# Editing a nanobody against signal peptidase I

The target is signal peptidase I, or possibly one domain of it, the enzyme that cuts signal peptides from exported proteins. The modelled site combines a largely hydrophobic helical patch with loops rich in proline, arginine and lysine.

Target sequence: MKNCLKTWTAMLAGAAALFAPTVLETTPLYVWNASDSVPIGLYRLRSADNLFVTELVAVQPPEPLAIFLDLNGYLPAGVPLLKRVLALPGQTVCRSGLTVSVDAIEMGEARDRDGRGRPLPKWQGCRVVGEGEFFVMNWQSVNSLDGRYFGFLPTSAVIGRAFPVWTWED

Starting nanobody: QVQLVESGGGLVQPGGSLRLSCAASGFTFSEVDMNWYRQVPGQGLEWVTSIDDDGDTYYADSVKGRFTVSRDNPKSTVSLQMNSLKPEDTGVYYCMALSVGAGFWYHWGQGTQVTVSS

Folding the sequences together gives this model.
């Protein structure tokens, strides 16, 4: 009797685990990064209740941005952005020409063209990050398509905090 | 209400010319980047040319030297002069407005057919 119950419980638990992803909307537990703006490889996602500057996050681009990225071959639809938080509410982000700064500290430059010679989106001037917004920039990469081009993102677009599982660092 | 209406398409022989126009309304035209894309039969959308709010122009390699983009901000129009047309230029040409101001947005026009055939 007790062994039969343990077997039934294990079979039901196993069946539920197999079918749960098919009927539940779940955030991905893992993402693969194929771009070189951060180390290429596998990342694990955790919940991100309070963002902090420098952390790596996975972001579901808002639909207008997601479609634009897919159309131009920058990021396929349904694939999250993997970017670092650089500014949070109360901080000031500026772009003057190609130079991007946060709180008067120069963080890097944008490019005016992608690798195919196409113009990249641009913005100019200074703006304070509002509540419910944040700014992403992989400042160590000159080729990252990030807030230098598309501006601020809603914090509701964050699907998780990203941690490397195994990556290829050059 | 944002509206983009393309015109000027048609049938032309190889080596010929066409001038496309895109009339815009419902937004501050002078603050927006304007773009031309084309849909070639059997292929996806292809970027052709852009003109930004400062008037700087950008061209795909396949059209550079043959196409010229311009904008008339008082009339809220962007134009595409297409010279030395080739059969591979055949497609539906779309005007697209793009802005990163208060948020990232874009709008497409309805398209105009360009056919280059011998």
């Amino acid at each position: 009797m007790k062994n039969c119950l343990k077997t039934w419980t294990a079979m039901l638990a196993g069946a539920a685990a197999l079918f749960a992803p098919t009927v539940l909307e779940t955030t991905p537990l893992y993402v693969w990064n194929a771009s070189d703006s951060v180390p290429i490889g596998l990342y694990r996602l955790r919940s991100a209740d309070n963002l902090f500057v420098t952390e790596l996050v996975a972001v579901q681009p808002p639909e207008p941005l997601a479609i634009f990225l897919d159309l131009n071959g920058y990021l396929p639809a349904g694939v999250p952005l993997l970017k670092r938080v650089l500014a949070l509410p109360g901080q000031t982000v500026c772009r003057s020409g190609l130079t991007v700064s946060v709180d008067a500290i120069e963080m890097g430059e944008a490019r005016d063209r992608d690798g195919r010679g196409r113009p990249l989106p641009k913005w100019q001037g200074c703006r304070v990050v509002g509540e419910g917004e944040f700014f992403v920039m992989n400042w160590q990469s000159v080729n990252s398509l990030d807030g230098r081009y598309f501006g601020f993102l809603p914090t509701s677009a964050v699907i998780g905090r990203a941690f490397p599982v195994w990556t290829w660092e050059d | 209400q944002v509206q983009l209406v393309e015109s000027g398409g048609g049938l032309v022989q190889p080596g010929g010319s066409l001038r496309l126009s895109c009339a815009a309304s419902g937004f501050t035209f002078s603050e927006v980047d304007m773009n031309w894309y084309r849909q070639v039969p059997g292929q996806g959308l292809e970027w052709v040319t852009s003109i930004d709010d400062d008037g700087d122009t950008y061209y795909a390699d396949s059209v550079k030297g043959r196409f010229t983009v311009s904008r008339d901000n008082p009339k809220s129009t962007v134009s595409l002069q297409m010279n030395s047309l080739k059969p591979e230029d055949t497609g539906v040409y779309y005007c697209m407005a793009l802005s990163v101001g208060a948020g990232f947005w874009y709008h497409w026009g309805q398209g105009t057919q360009v056919t280059v055939s011998s």

All structures and binding effects here are computed predictions, not experimental measurements. Residues are numbered sequentially along each chain, without an antibody numbering scheme.

At the start, the binder's CDR2 surrounds target Lys122 with three aspartates. CDR3 lies across target Phe68, Pro121 and Phe150, while framework side chains cover target Leu71 and Pro119. Each mutant is made from the best design so far and compared with it.

## The edges of the interface

Q: What does Asp56Asn + Thr57Leu do in CDR2?

A: Computed binding goes up, and both edits are kept. Neither old residue has a steady contact, whereas Asn56 grazes target Lys122 and Leu57 grazes target Arg113. Such light contacts explain little, and the two edits' effects cannot be separated.

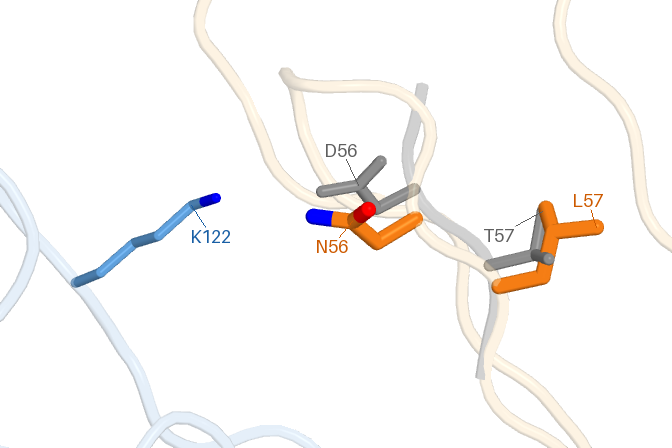
Asp56Asn + Thr57Leu near target Lys122, with old side chains gray, new ones orange and target residues blue. Each close-up shows one of several predicted models, with close polar atoms joined by dashes; the text follows the consensus of the predictions, so the two can differ.

Q: How does Tyr106Gln in CDR3 fare?

A: It is superior by the score and is carried forward. Tyrosine rests against target Pro64, Ile67 and Phe68, which glutamine only brushes. Since less contact does better here, the rigid ring may be an awkward fit for this helix.

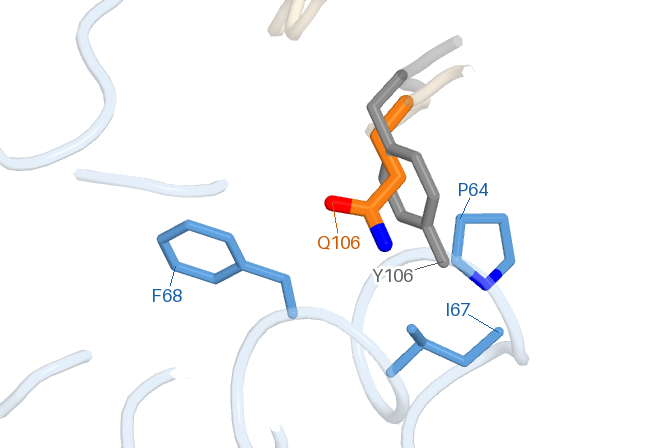
Tyr106Gln beside target Pro64, Ile67 and Phe68.

## Around the target's basic loop

Q: What follows from Asp52Asn + Tyr58His in CDR2?

A: The modelled interface deteriorates, so the pair is dropped. Asn52 still lies against target Lys122 but lacks aspartate's salt bridge. His58 keeps tyrosine's contact with target Pro119 and trades packing against Arg113 for a hydrogen bond. Elsewhere, binder Asp53 loses its bridge to Lys122, while binder Tyr37 and Ser50 lose their packing with target Leu71 and Pro119, respectively. This wider loosening may explain the result.

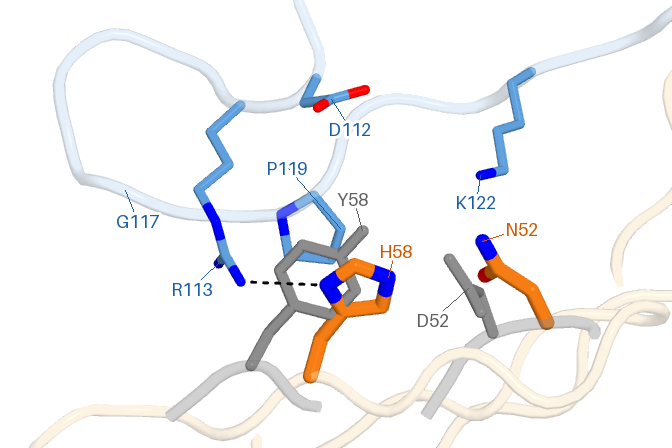
Asp52Asn + Tyr58His with target Arg113, Pro119 and Lys122.

Q: What about Asp54Arg + Leu98Phe, in CDR2 and CDR3?

A: Computed binding goes down sharply, and neither edit is kept. Asp54 forms a salt bridge with target Lys122, but arginine finds no lasting partner. Phe98 meets target Phe68 and Pro121, as leucine does. A positive charge near the lysine, crowding by the larger ring, or both could be responsible.

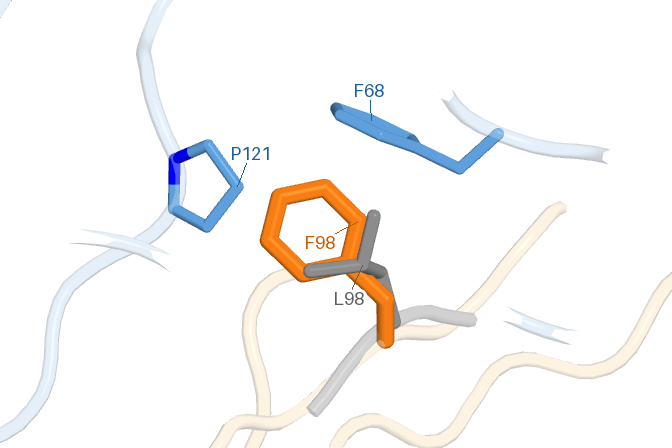
Leu98Phe with target Phe68 and Pro121.

Q: How does Asp33Tyr + Tyr58Trp, in CDR1 and CDR2, compare?

A: This mutant is inferior by the score and is set aside. Binder position 33 exchanges a faint contact with target Lys122 for packing against Pro121. Trp58 retains target Pro119 but loses tyrosine's contact with Arg113. Added bulk or the loss of an acid near this basic loop may be the cost, though neither edit is tested alone.

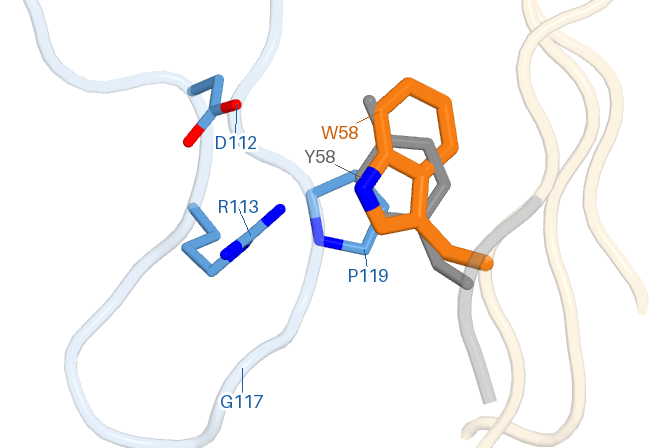
Tyr58Trp with target Arg113, Gly117 and Pro119.

## CDR3 and the neighbouring CDR2 contacts

Q: What is the effect of Gly101Lys in CDR3?

A: Computed binding is about the same, so glycine stays. Neither residue holds a steady contact with the target, which suggests that the added charge points into solvent.

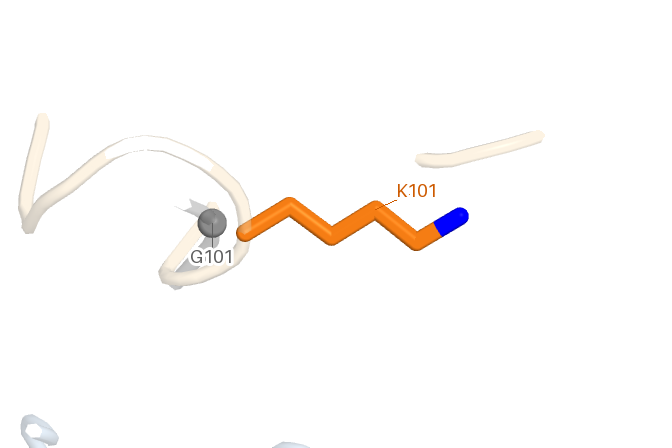
Gly101Lys, with no target residue close enough to draw.

Q: What happens with Ser99Gly + Gln106Met in CDR3?

A: The modelled interface improves, making this the best design so far. Binder position 99 has no steady contact before or after. Met106 settles against target Pro64, Ile67 and Phe68, which glutamine only skims. Two backbone-to-backbone hydrogen bonds also appear, joining binder Ala102 to target Phe152 and binder Phe104 to target Phe150.

Flexible, nonpolar methionine plausibly suits the helix better than an amide or a rigid ring, and glycine may let the loop bend closer. The credit belongs to the pair.

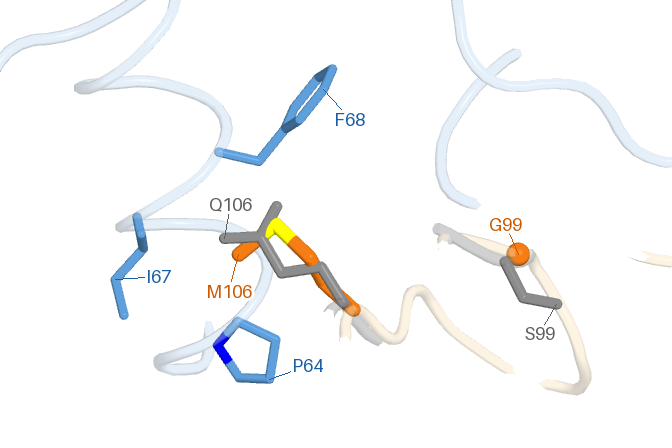
Ser99Gly + Gln106Met with target Pro64, Ile67 and Phe68.

Q: What does Asp53Phe do in CDR2?

A: It is about level by the score and is not adopted. The salt bridge to target Lys122 gives way to ring packing against that lysine. Binder Ala102 also loses its bond to target Phe152, and binder Met106 its packing with target Pro64. Contact with lysine's long hydrocarbon stem may offset these losses.

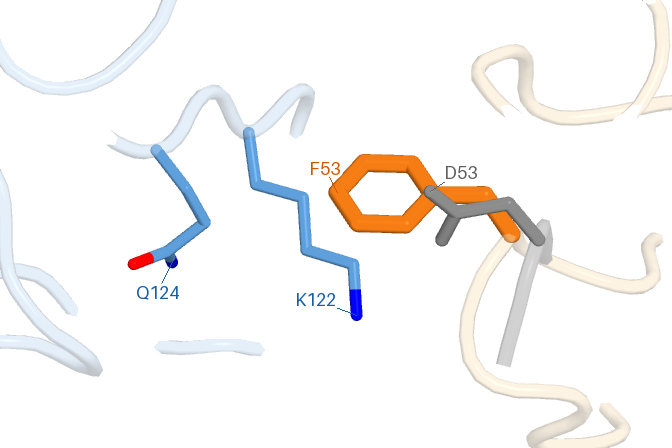
Asp53Phe with target Lys122 and Gln124.

Q: And Leu98Val in CDR3?

A: Computed binding hardly moves, and leucine remains. The shorter valine reaches target Phe68 but no longer Pro121. Both recently gained backbone hydrogen bonds disappear, as does the packing of binder Met106 with target Pro64. The contacts do not explain why this costs so little.

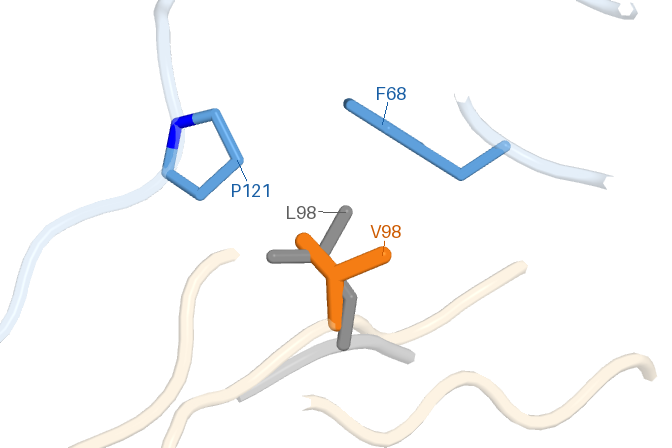
Leu98Val with target Phe68 and Pro121.

Q: How does Ser50Val + Phe104Lys, in CDR2 and CDR3, fare?

A: It is far inferior by the score and is discarded. The mutant cannot be placed reliably on the target, so its contacts are unknown. Before the edits, Ser50 touches target Pro119, and Phe104 nestles among target Pro64, Leu65, Phe68, Pro121 and Phe150, with a backbone bond to the last. Putting a charge into that hydrophobic pocket is the likeliest problem, although Val50 may contribute.

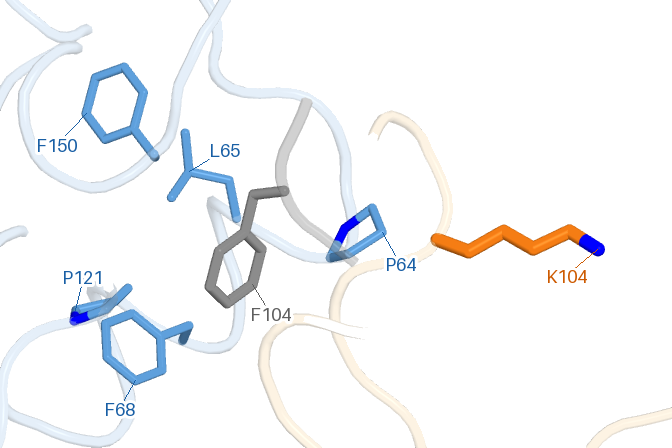
Phe104Lys laid onto the earlier design's pose, with target Pro64, Leu65, Phe68, Pro121 and Phe150.

## Across the three CDRs

Q: What comes of Val32Ala in CDR1?

A: Computed binding goes up, and alanine is carried forward. Neither side chain has a steady target contact, so the contacts offer no explanation. An indirect effect on how the binder's loops sit is possible.

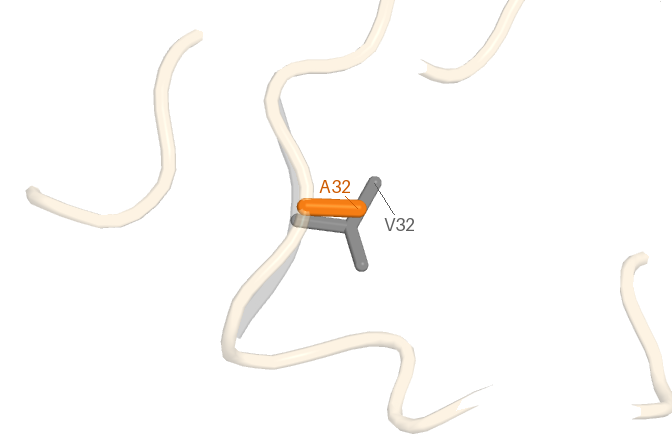
Val32Ala, with no target residue near enough to show.

Q: What about Asp53Tyr + Asn56Leu in CDR2?

A: The modelled interface is neither clearly better nor worse, and the pair is left out. Tyr53 lies against target Lys122 in place of the salt bridge, while Leu56 loses asparagine's glancing contact with it. Again, a ring seems able to stand in for the acid at position 53.

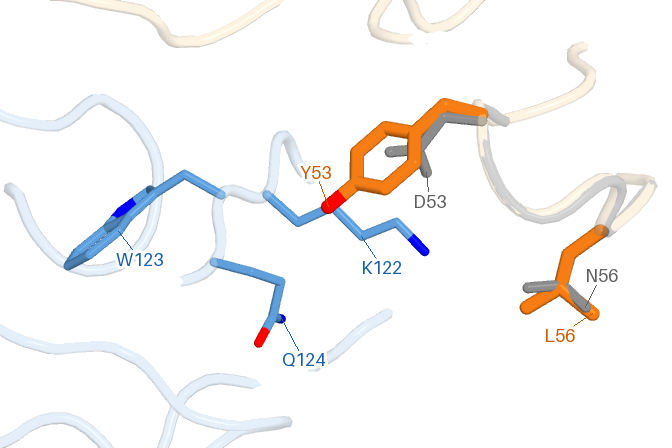
Asp53Tyr + Asn56Leu with target Lys122, Trp123 and Gln124.

Q: How does Ala102Asp in CDR3 compare?

A: By the score it is roughly a tie, so alanine stays. Alanine's backbone bond to target Phe152 is replaced by a marginal contact with Arg127, and binder Phe104 loses its bond to target Phe150. Attraction between the acid and the arginine might compensate, though no salt bridge forms.

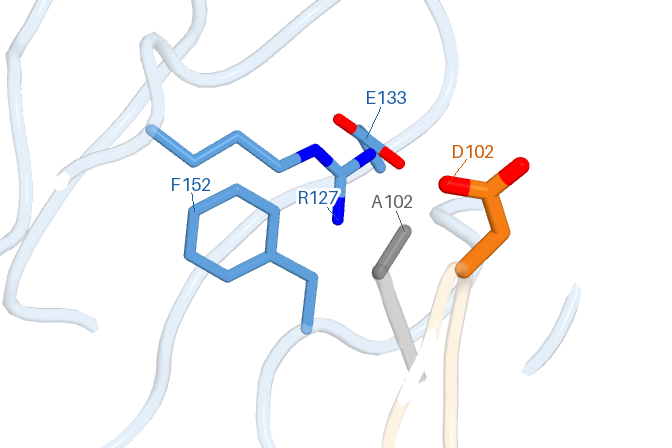
Ala102Asp with target Arg127, Glu133 and Phe152.

## The CDR2 face

Q: What follows from Asp52Leu?

A: Computed binding holds about steady, and the edit is not kept. Leucine gives up the salt bridge to target Lys122 but still lies against it and also reaches Pro119. Binder Asp54 loses its bridge to the lysine, while binder Asp33 gains one. The nearby acids appear able to cover for one another.

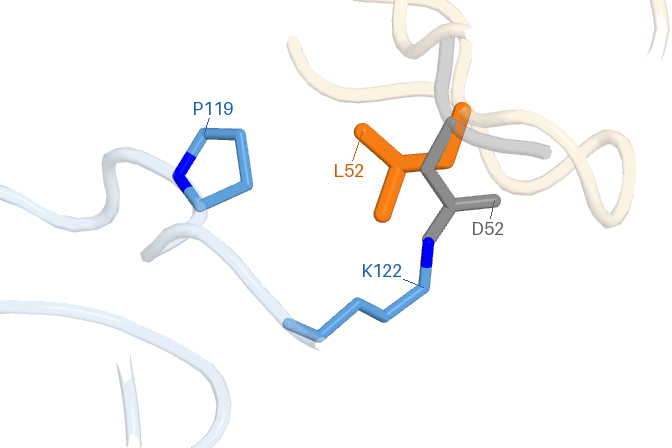
Asp52Leu with target Pro119 and Lys122.

Q: What is the effect of Tyr58Thr?

A: The mutant is comparable by the score, and tyrosine remains. Threonine keeps the contact with target Pro119 but not Arg113, and binder Ser50 no longer rests on Pro119. Packing against Arg113 thus seems dispensable, so its loss alone is unlikely to explain the earlier His58 and Trp58 mutants.

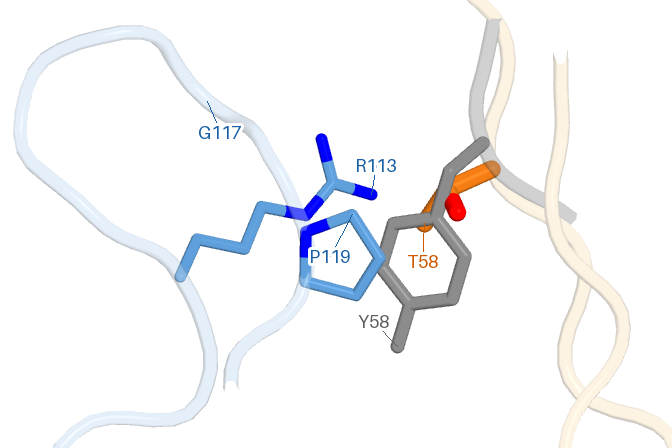
Tyr58Thr with target Arg113, Gly117 and Pro119.

## The whole interface

The best design overall carries Val32Ala + Asp56Asn + Thr57Leu + Ser99Gly + Tyr106Met. It is far superior to the start by the score, and its interface is predicted with confidence.

Final nanobody: QVQLVESGGGLVQPGGSLRLSCAASGFTFSEADMNWYRQVPGQGLEWVTSIDDDGNLYYADSVKGRFTVSRDNPKSTVSLQMNSLKPEDTGVYYCMALGVGAGFWMHWGQGTQVTVSS

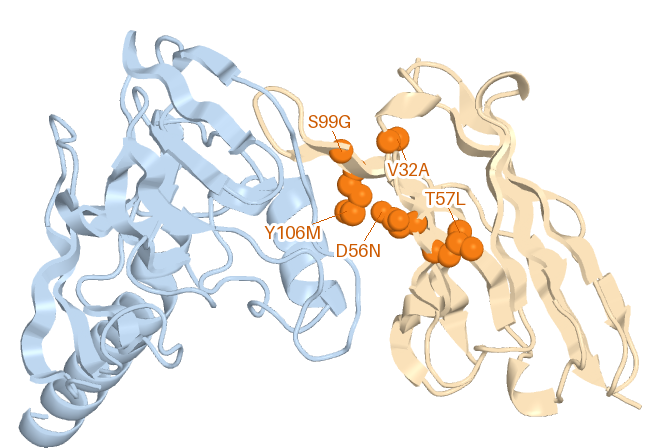
The final complex, with the target pale blue, the binder pale orange and side chains that differ from the start as orange spheres.

The predictions favor a hydrophobic CDR3, with aromatic Phe104 in the pocket around target Phe68 and Phe150, flanked by aliphatic Leu98 and Val100. They favor flexible, nonpolar Met106 along the helix, paired with Gly99, and a small alanine at binder position 32. Binder Tyr37, Leu45 and Trp108 cover target Leu71, and binder Trp47 covers target Arg118 and Pro119, though these framework residues and Val100 are never edited.

Around target Lys122, the predictions favor an acidic cluster at binder positions 52 to 54, while tolerating leucine at 52 or an aromatic ring at 53. Binder position 58 accepts tyrosine or threonine; histidine and tryptophan appear only in pairs that lower computed binding. The changes most worth avoiding, also inferred from paired edits, are a charge in place of Phe104, and a positive residue at 54 combined with extra bulk at 98.